The starting design is a 64-residue helical minibinder that lays its second helix against a thioredoxin family protein from Kurthia.

Target sequence: MKQPYFLIGPEDAPVTFEIFYNMSCPGSAIFYKDAKKLLPPLVQEGKAKVILYFYDKPREELLLGTLVHLSLQYDQPEKSLRIIDDLFETQEEWLHLTQHELKDLLVSKYDLEQEEIEENTEISLAVTAEAIKRGVKSVPTLFINGEKCTFKERRIYRELPKYVEEAIHTHI

Starting sequence: MIDVKLIKTEEGLVKYAKEQKKKVFKKTGNALMAHMAEIYLIEKRHGLDFSEPIRKMAKRVFYN

Predicted structure:
Amino acid sequence: MKQPYFLIGPEDAPVTFEIFYNMSCPGSAIFYKDAKKLLPPLVQEGKAKVILYFYDKPREELLLGTLVHLSLQYDQPEKSLRIIDDLFETQEEWLHLTQHELKDLLVSKYDLEQEEIEENTEISLAVTAEAIKRGVKSVPTLFINGEKCTFKERRIYRELPKYVEEAIHTHI
Amino acid sequence: MIDVKLIKTEEGLVKYAKEQKKKVFKKTGNALMAHMAEIYLIEKRHGLDFSEPIRKMAKRVFYN
């Protein structure tokens, strides 16, 4: 089975950022955008790698996110990461769609398959198992070098620069 | 439907959850709902606290 995550950066980077997301979670979209501003320089310098887990919780308000997760092509990670970027950027537009409308968008805009990818259900279950094992109860959740980062609830995405700075200082 | 908290092994839980996934798919014709039902049973077995929206979804999927 392929790894149940998307990887950005060199495998041997000294700092690993692991982030649990849901594509239909507004906090996840905000956190993703902030991470996209802060992490690429570290990745380009070989200092960091970023692991994206897409966590499916059994909630009606998160069903559209699950539809996206089951449509992403893990065997085409570069294509999939571009789709993830765009979907988080346009989240407010597609969160109001029906399941049928979102599937049509995924097919027409991103050339994804009409049918959900059966292998992605196993990836989804592997992410659920990882979340249970590591005590992940909400999204977004960040681990840096295996340690879970705690955030004050209403400032979760504003604290990311602090944790990035701390990780740099620890490894320099 | 049995109480998943009584299932003693992870292998048994996975097998039961996949059987229930198939039943939900036959009932609803919806692969997405079937997958969510499978996840629900696994999370319930591991004692995760469920909010009201999750409990409402489970009631419709398994008991309606």
């Amino acid at each position: 089975m392929k790894q149940p995550y998307f990887l950005i950066g060199p495998e041997d980077a000294p700092v690993t950022f692991e982030i649990f997301y849901n594509m239909s979670c507004p906090g996840s979209a905000i956190f993703y955008k902030d991470a996209k501003k802060l992490l690429p320089p570290l990745v380009q310098e070989g200092k960091a790698k970023v692991i994206l887990y897409f966590y499916d919780k059994p909630r009606e308000e998160l069903l559209l996110g699950t539809l996206v997760h089951l449509s992403l092509q893990y065997d085409q990670p570069e294509k999939s990461l571009r789709i993830i970027d765009d979907l988080f950027e346009t989240q407010e537009e597609w969160l109001h769609l029906t399941q049928h409308e979102l599937k049509d968008l995924l097919v027409s805009k991103y050339d994804l398959e009409q049918e959900e990818i059966e292998e992605n259900t196993e990836i989804s279950l592997a992410v659920t198992a990882e979340a249970i094992k590591r005590g992940v109860k909400s999204v977004p959740t960040l681990f840096i070098n295996g340690e879970k980062c705690t955030f004050k609830e209403r400032r979760i995405y504003r604290e990311l620069p602090k944790y990035v700075e701390e990780a740099i200082h620890t490894h320099i | 439907m049995i109480d998943v908290k009584l299932i003693k092994t992870e292998e048994g839980l996975v097998k039961y959850a996949k059987e229930q996934k198939k039943k939900v798919f036959k009932k609803t014709g919806n692969a997405l709902m079937a997958h969510m039902a499978e996840i629900y049973l696994i999370e319930k077995r591991h004692g995760l606290d469920f909010s009201e929206p999750i409990r409402k979804m489970a009631k419709r999927v398994f008991y309606n």

Binder residues named here are numbered 54 or lower, and those from Y55 upward belong to the target. Along helix 2, L32, H35 and E38 meet the target's helices, M36 sits among P58, L63 and T66, and I39 and E43 face the Y55 to P58 stretch. K18 on helix 1 pairs with E122, while I54 on helix 3 rests on P58 and R59. All structures and changes in binding come from computational predictions of the interface, not from measurement.

## Round 1: H35->S/E38->L/H46->V

In the binder, H35 lies against target L70, T121, S124 and L125 and hydrogen-bonds to S124, E38 touches L125, and H46 meets I132. Replacing them together brings a large predicted loss. The variant cannot be placed reliably on the target. Losing the H35 ring is a plausible cause, but no substitution is isolated.

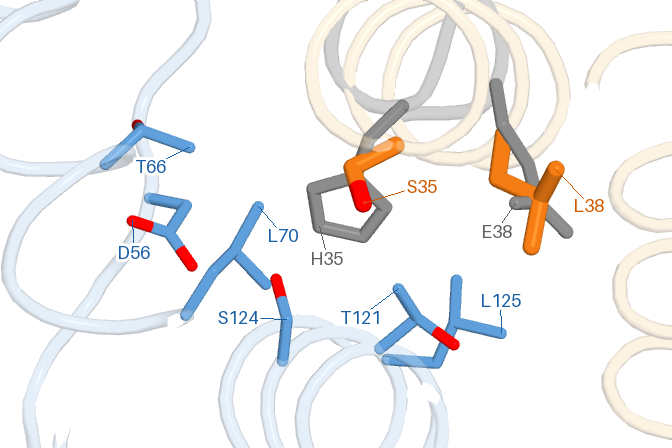
H35->S and E38->L are shown near T66, L70, S124 and L125, with old side chains gray, new ones orange and target residues blue. Here and below, any dashes link polar atoms that lie close in one sampled model; the discussion ignores those that don't recur across predictions.

## Round 2: M36->H

M36 occupies the space between target P58, L63 and T66. Histidine comes out far ahead in the prediction, and this variant becomes the parent sequence, the base for further substitutions. H36 keeps those neighbours and adds hydrogen bonds to T66 and the R59 backbone. Those bonds may help, as may a compact side chain in place of flexible methionine.

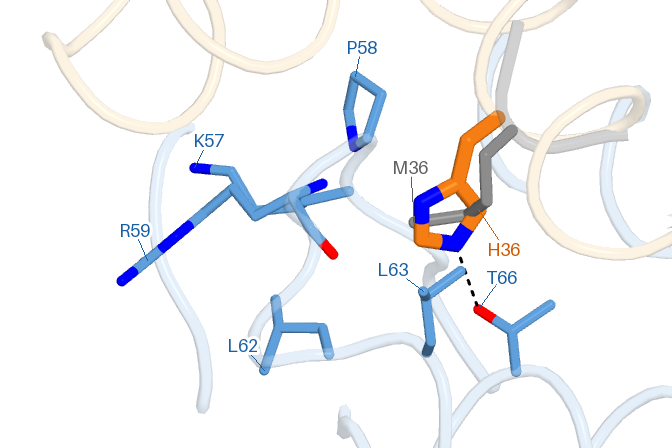
M36->H is shown among target P58, R59, L63 and T66.

## Round 3: E38->M

E38 rests on target L125. With methionine, predicted binding is about the same, and the parent sequence stays. M38 also reaches T121, but binder H35 loses its packing against S124 and L125, so the changes may cancel.

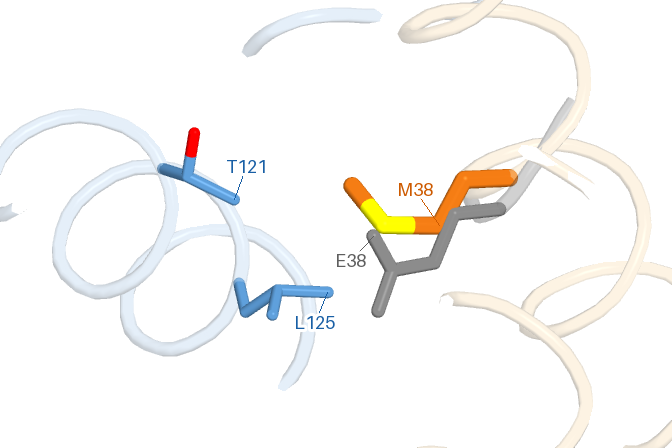
E38->M is shown beside target T121 and L125.

## Round 4: H36->E

H36 touches target P58, L63 and T66 and hydrogen-bonds to T66 and the R59 backbone. Glutamate is predicted to bind far worse, so histidine remains. E36 still bonds to T66 but loses P58 and the backbone bond. A negative charge is probably costly in this partly nonpolar site.

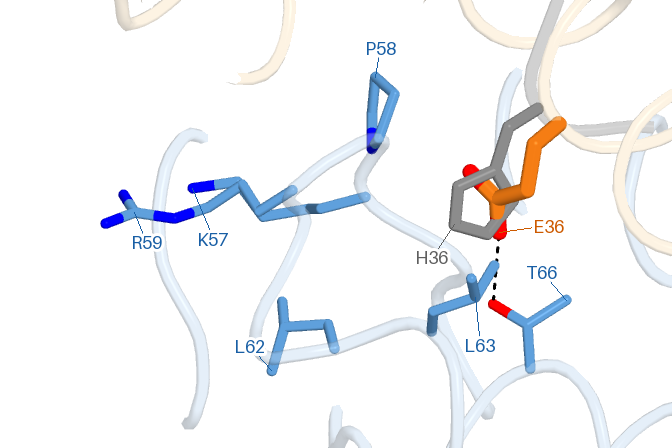
H36->E is shown with target P58, R59, L63 and T66.

## Round 5: E38->M/E43->F/F50->Y

E38 touches target L125, E43 hydrogen-bonds to Y55, and F50, in a binder loop, has no lasting target contact. The combination gives a predicted gain and becomes the parent sequence. F43 lies against Y55, K57, P58 and T128, M38 spans T121 and L125, and Y50 finds no steady partner in this model. Binder K21 also gains a salt bridge to E116 and a hydrogen bond to T121. Since E38->M alone was neutral, the broad packing of F43 is the likeliest explanation, though its effect cannot be separated from the others.

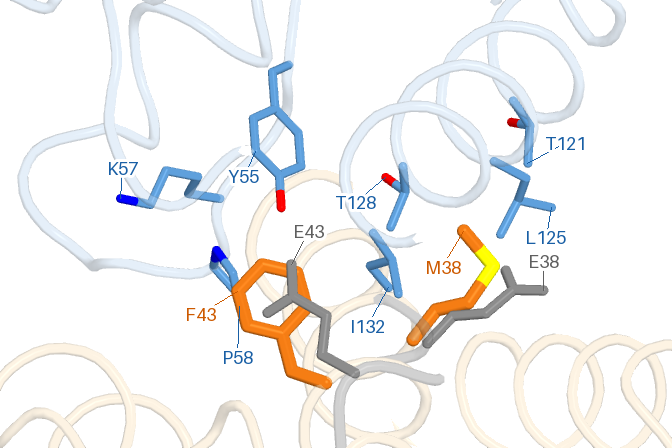
E43->F and E38->M are shown against target Y55, K57, P58, T121, L125 and T128.

## Round 6: H36->I

H36 now contacts target P58, L62, L63 and T66, with its hydrogen bonds intact. Isoleucine is predicted to bind better and is carried forward. I36 packs against P58, L63 and T66, while binder I54 gains L63 and K18 gains L125. The histidine's hydrogen bonds are evidently dispensable, which suggests that a compact, uncharged fit matters more here.

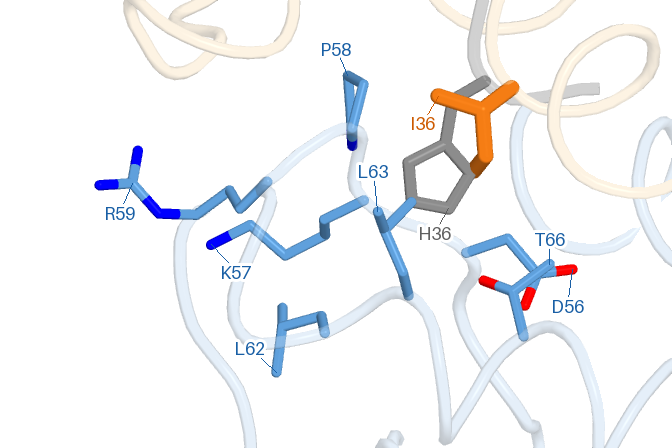
H36->I is shown among target P58, L62, L63 and T66.

## Round 7: P53->H

P53, early in helix 3, leans on target E60. Histidine leaves the prediction essentially level and is not adopted. It touches E60 too, apparently standing in for the proline ring.

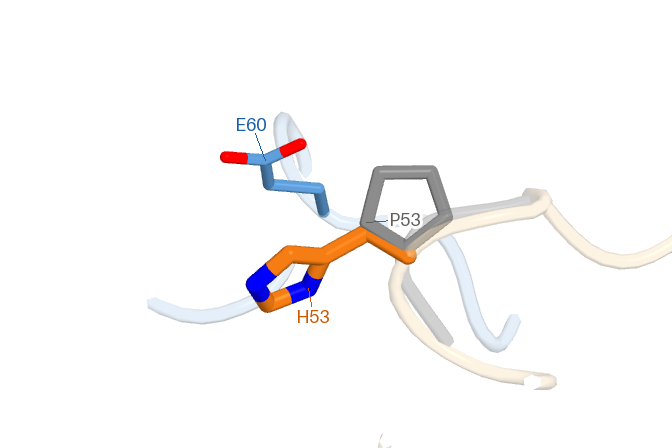
P53->H is shown next to target E60.

## Round 8: P53->A

The same proline against target E60 now becomes alanine. This comes out behind in the prediction, and P53 stays. A53 touches R59 instead, and binder S51 loses its backbone hydrogen bond to P58. Because histidine was tolerated, the likely problem is too little side chain to reach E60, more than the loss of proline's rigidity.

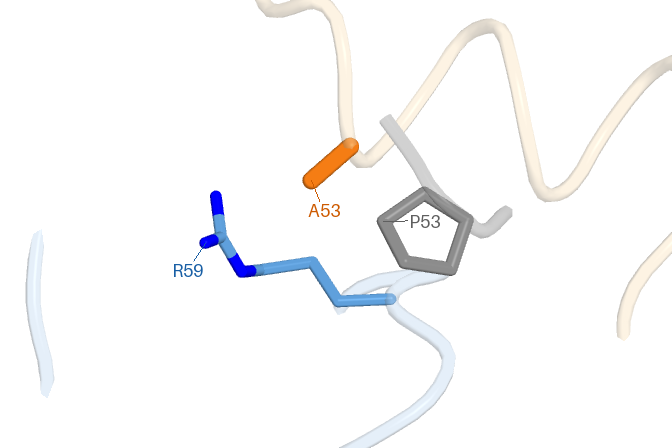
P53->A is shown near target R59, with the old binder laid onto the new pose.

## Round 9: N30->T/I36->W/Y40->W

N30 grazes target Q99, I36 sits among P58, L63 and T66, and Y40 only brushes P58. The predicted loss is large, and the set is dropped. T30 and W40 hold no consistent contact. W36 leaves P58 and spreads across R59, E60, L62, L63 and T66, while binder I54 loses E60 and L63. Tryptophan at 36 may crowd helix 3 away, although it is not tested alone.

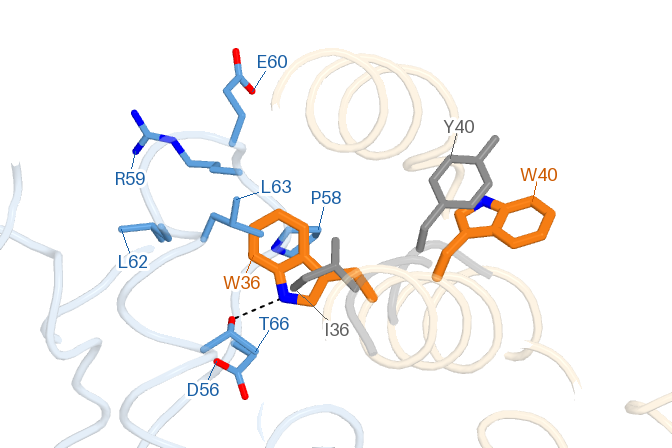
I36->W and Y40->W are shown with target P58, R59, E60, L63 and T66.

## Round 10: I39->M

I39 contacts target P58. Methionine makes no appreciable difference to predicted binding, so isoleucine is retained. M39 extends to D56 and T128, but binder I36 loses P58, perhaps offsetting the longer reach.

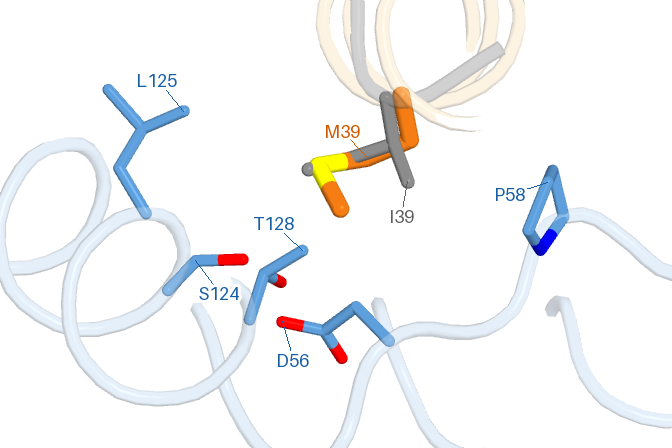
I39->M is shown near target D56, P58 and T128.

## Round 11: S51->Y

S51, in the loop before helix 3, bonds backbone to backbone with target P58, touches R59, and hydrogen-bonds to the backbone and side chain of E60. Tyrosine produces a predicted loss and is set aside. Only the R59 contact survives at this position. Serine's small size and short reach to its hydroxyl probably let the two loops approach closely.

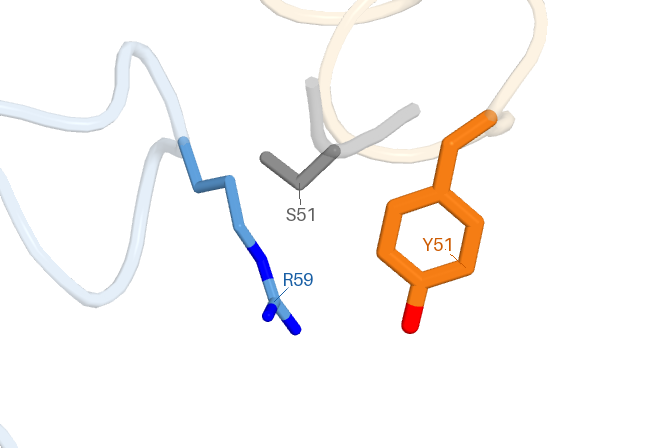
S51->Y is shown by target R59, with the old binder laid onto the new pose.

## Round 12: L48->K

L48, in the same binder loop, rests on target I132. The prediction is about even with lysine, and the parent sequence stands. K48 keeps the contact, presumably through the hydrocarbon part of its side chain.

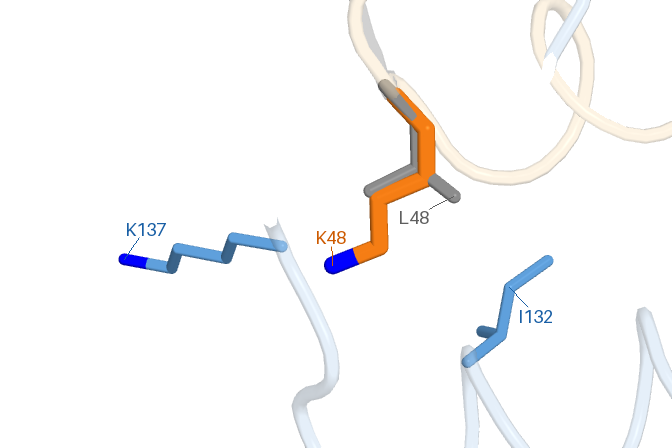
L48->K is shown with target I132 and K137.

## Round 13: Y40->W

Y40 lies at the fringe of the interface, just reaching target P58. Tryptophan is neutral in the prediction and is not kept. Its contact is equally marginal, which makes it an unlikely sole cause of the loss in round 9.

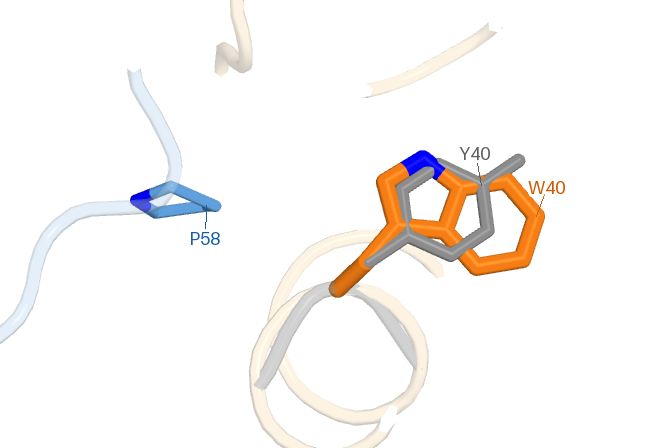
Y40->W is shown beside target P58.

## Round 14: K18->M/I36->V/I42->V

K18 forms a salt bridge with target E122 and touches L125, I36 meets P58, L63 and T66, and I42 skims L125, T128 and I132. Predicted binding hardly moves, leaving the parent sequence in place. M18 packs against E122 and L125, V36 keeps P58 and L63 but not T66, and V42 stays peripheral. The salt bridge seems replaceable and valine tolerable at 36, though opposing effects could be hidden.

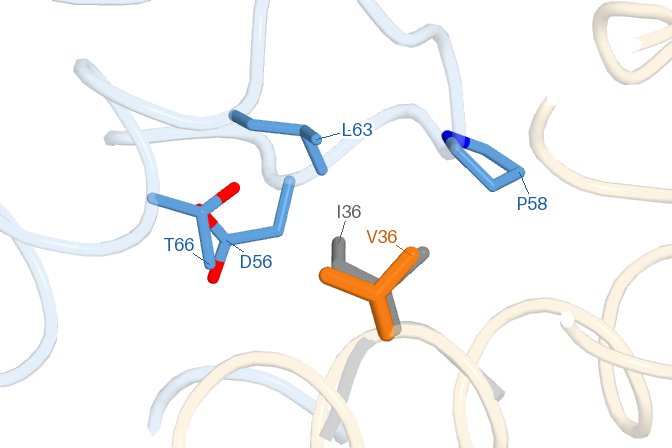
I36->V is shown among target D56, P58, L63 and T66.

## Round 15: I39->H

I39, resting on target P58, is exchanged for histidine. There is no clear predicted gain or loss, and I39 stays. H39 touches D56, P58 and T128 and hydrogen-bonds to S124 and T128. These bonds may only repay the cost of stripping water from the polar groups.

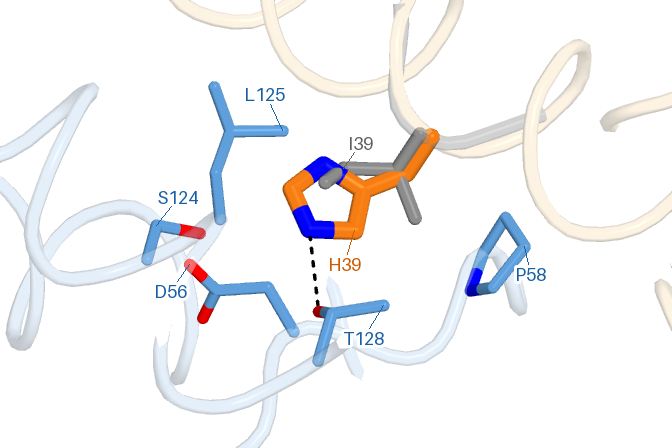
I39->H is shown with target D56, P58, S124 and T128.

## Round 16: M38->L/F43->L/S51->D

M38 covers target T121 and L125, F43 lies on Y55, K57 and P58, and S51 bonds to P58 and E60. The variant comes out behind in the prediction and is discarded. L38 loses T121, L43 trades Y55 and K57 for I132, and D51 merely grazes R59. Aspartate may be repelled by E60, but any of the substitutions could contribute.

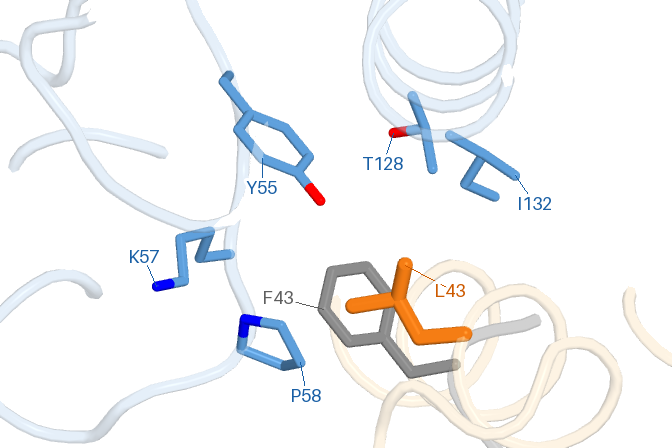
F43->L is shown near target Y55, K57, P58 and I132.

## What the predictions favor

The best design is the parent sequence from round 6, carrying M36->I/E38->M/E43->F/F50->Y. Its interface is modelled with confidence, and it is predicted to bind far better than the start.

Final sequence: MIDVKLIKTEEGLVKYAKEQKKKVFKKTGNALMAHIAMIYLIFKRHGLDYSEPIRKMAKRVFYN

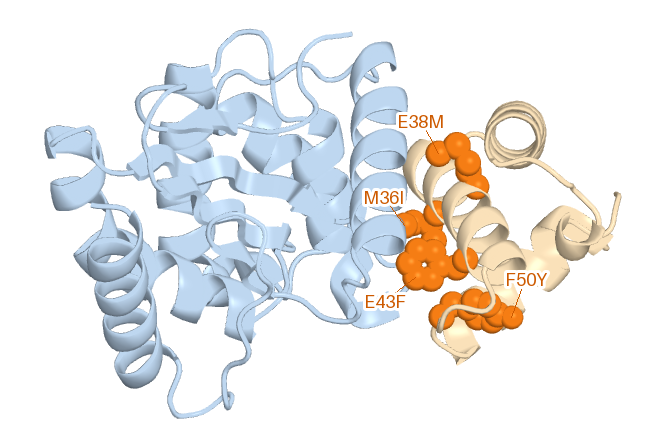
The final complex shows the target in pale blue and the binder in pale orange, with side chains that differ from the start as orange spheres.

The predictions favor a binder that fits closely around the target's P58 loop. Binder position 36 prefers a compact, uncharged side chain against P58, L63 and T66, with isoleucine ahead of histidine and both ahead of methionine. Position 51 favors serine, which hydrogen-bonds to the target loop, and position 53 needs enough side chain to reach E60. Phenylalanine at 43, methionine at 38 and tyrosine at 50 are favored as a set. H35, E38 and H46 fare badly when replaced together, so the histidines facing S124 and I132 are prudent to keep.

Positions 39, 40 and 48 tolerate the substitutions tried, with no predicted benefit even where contacts are added. The changes to avoid are glutamate, and probably tryptophan, at 36, tyrosine and possibly aspartate at 51, and alanine at 53.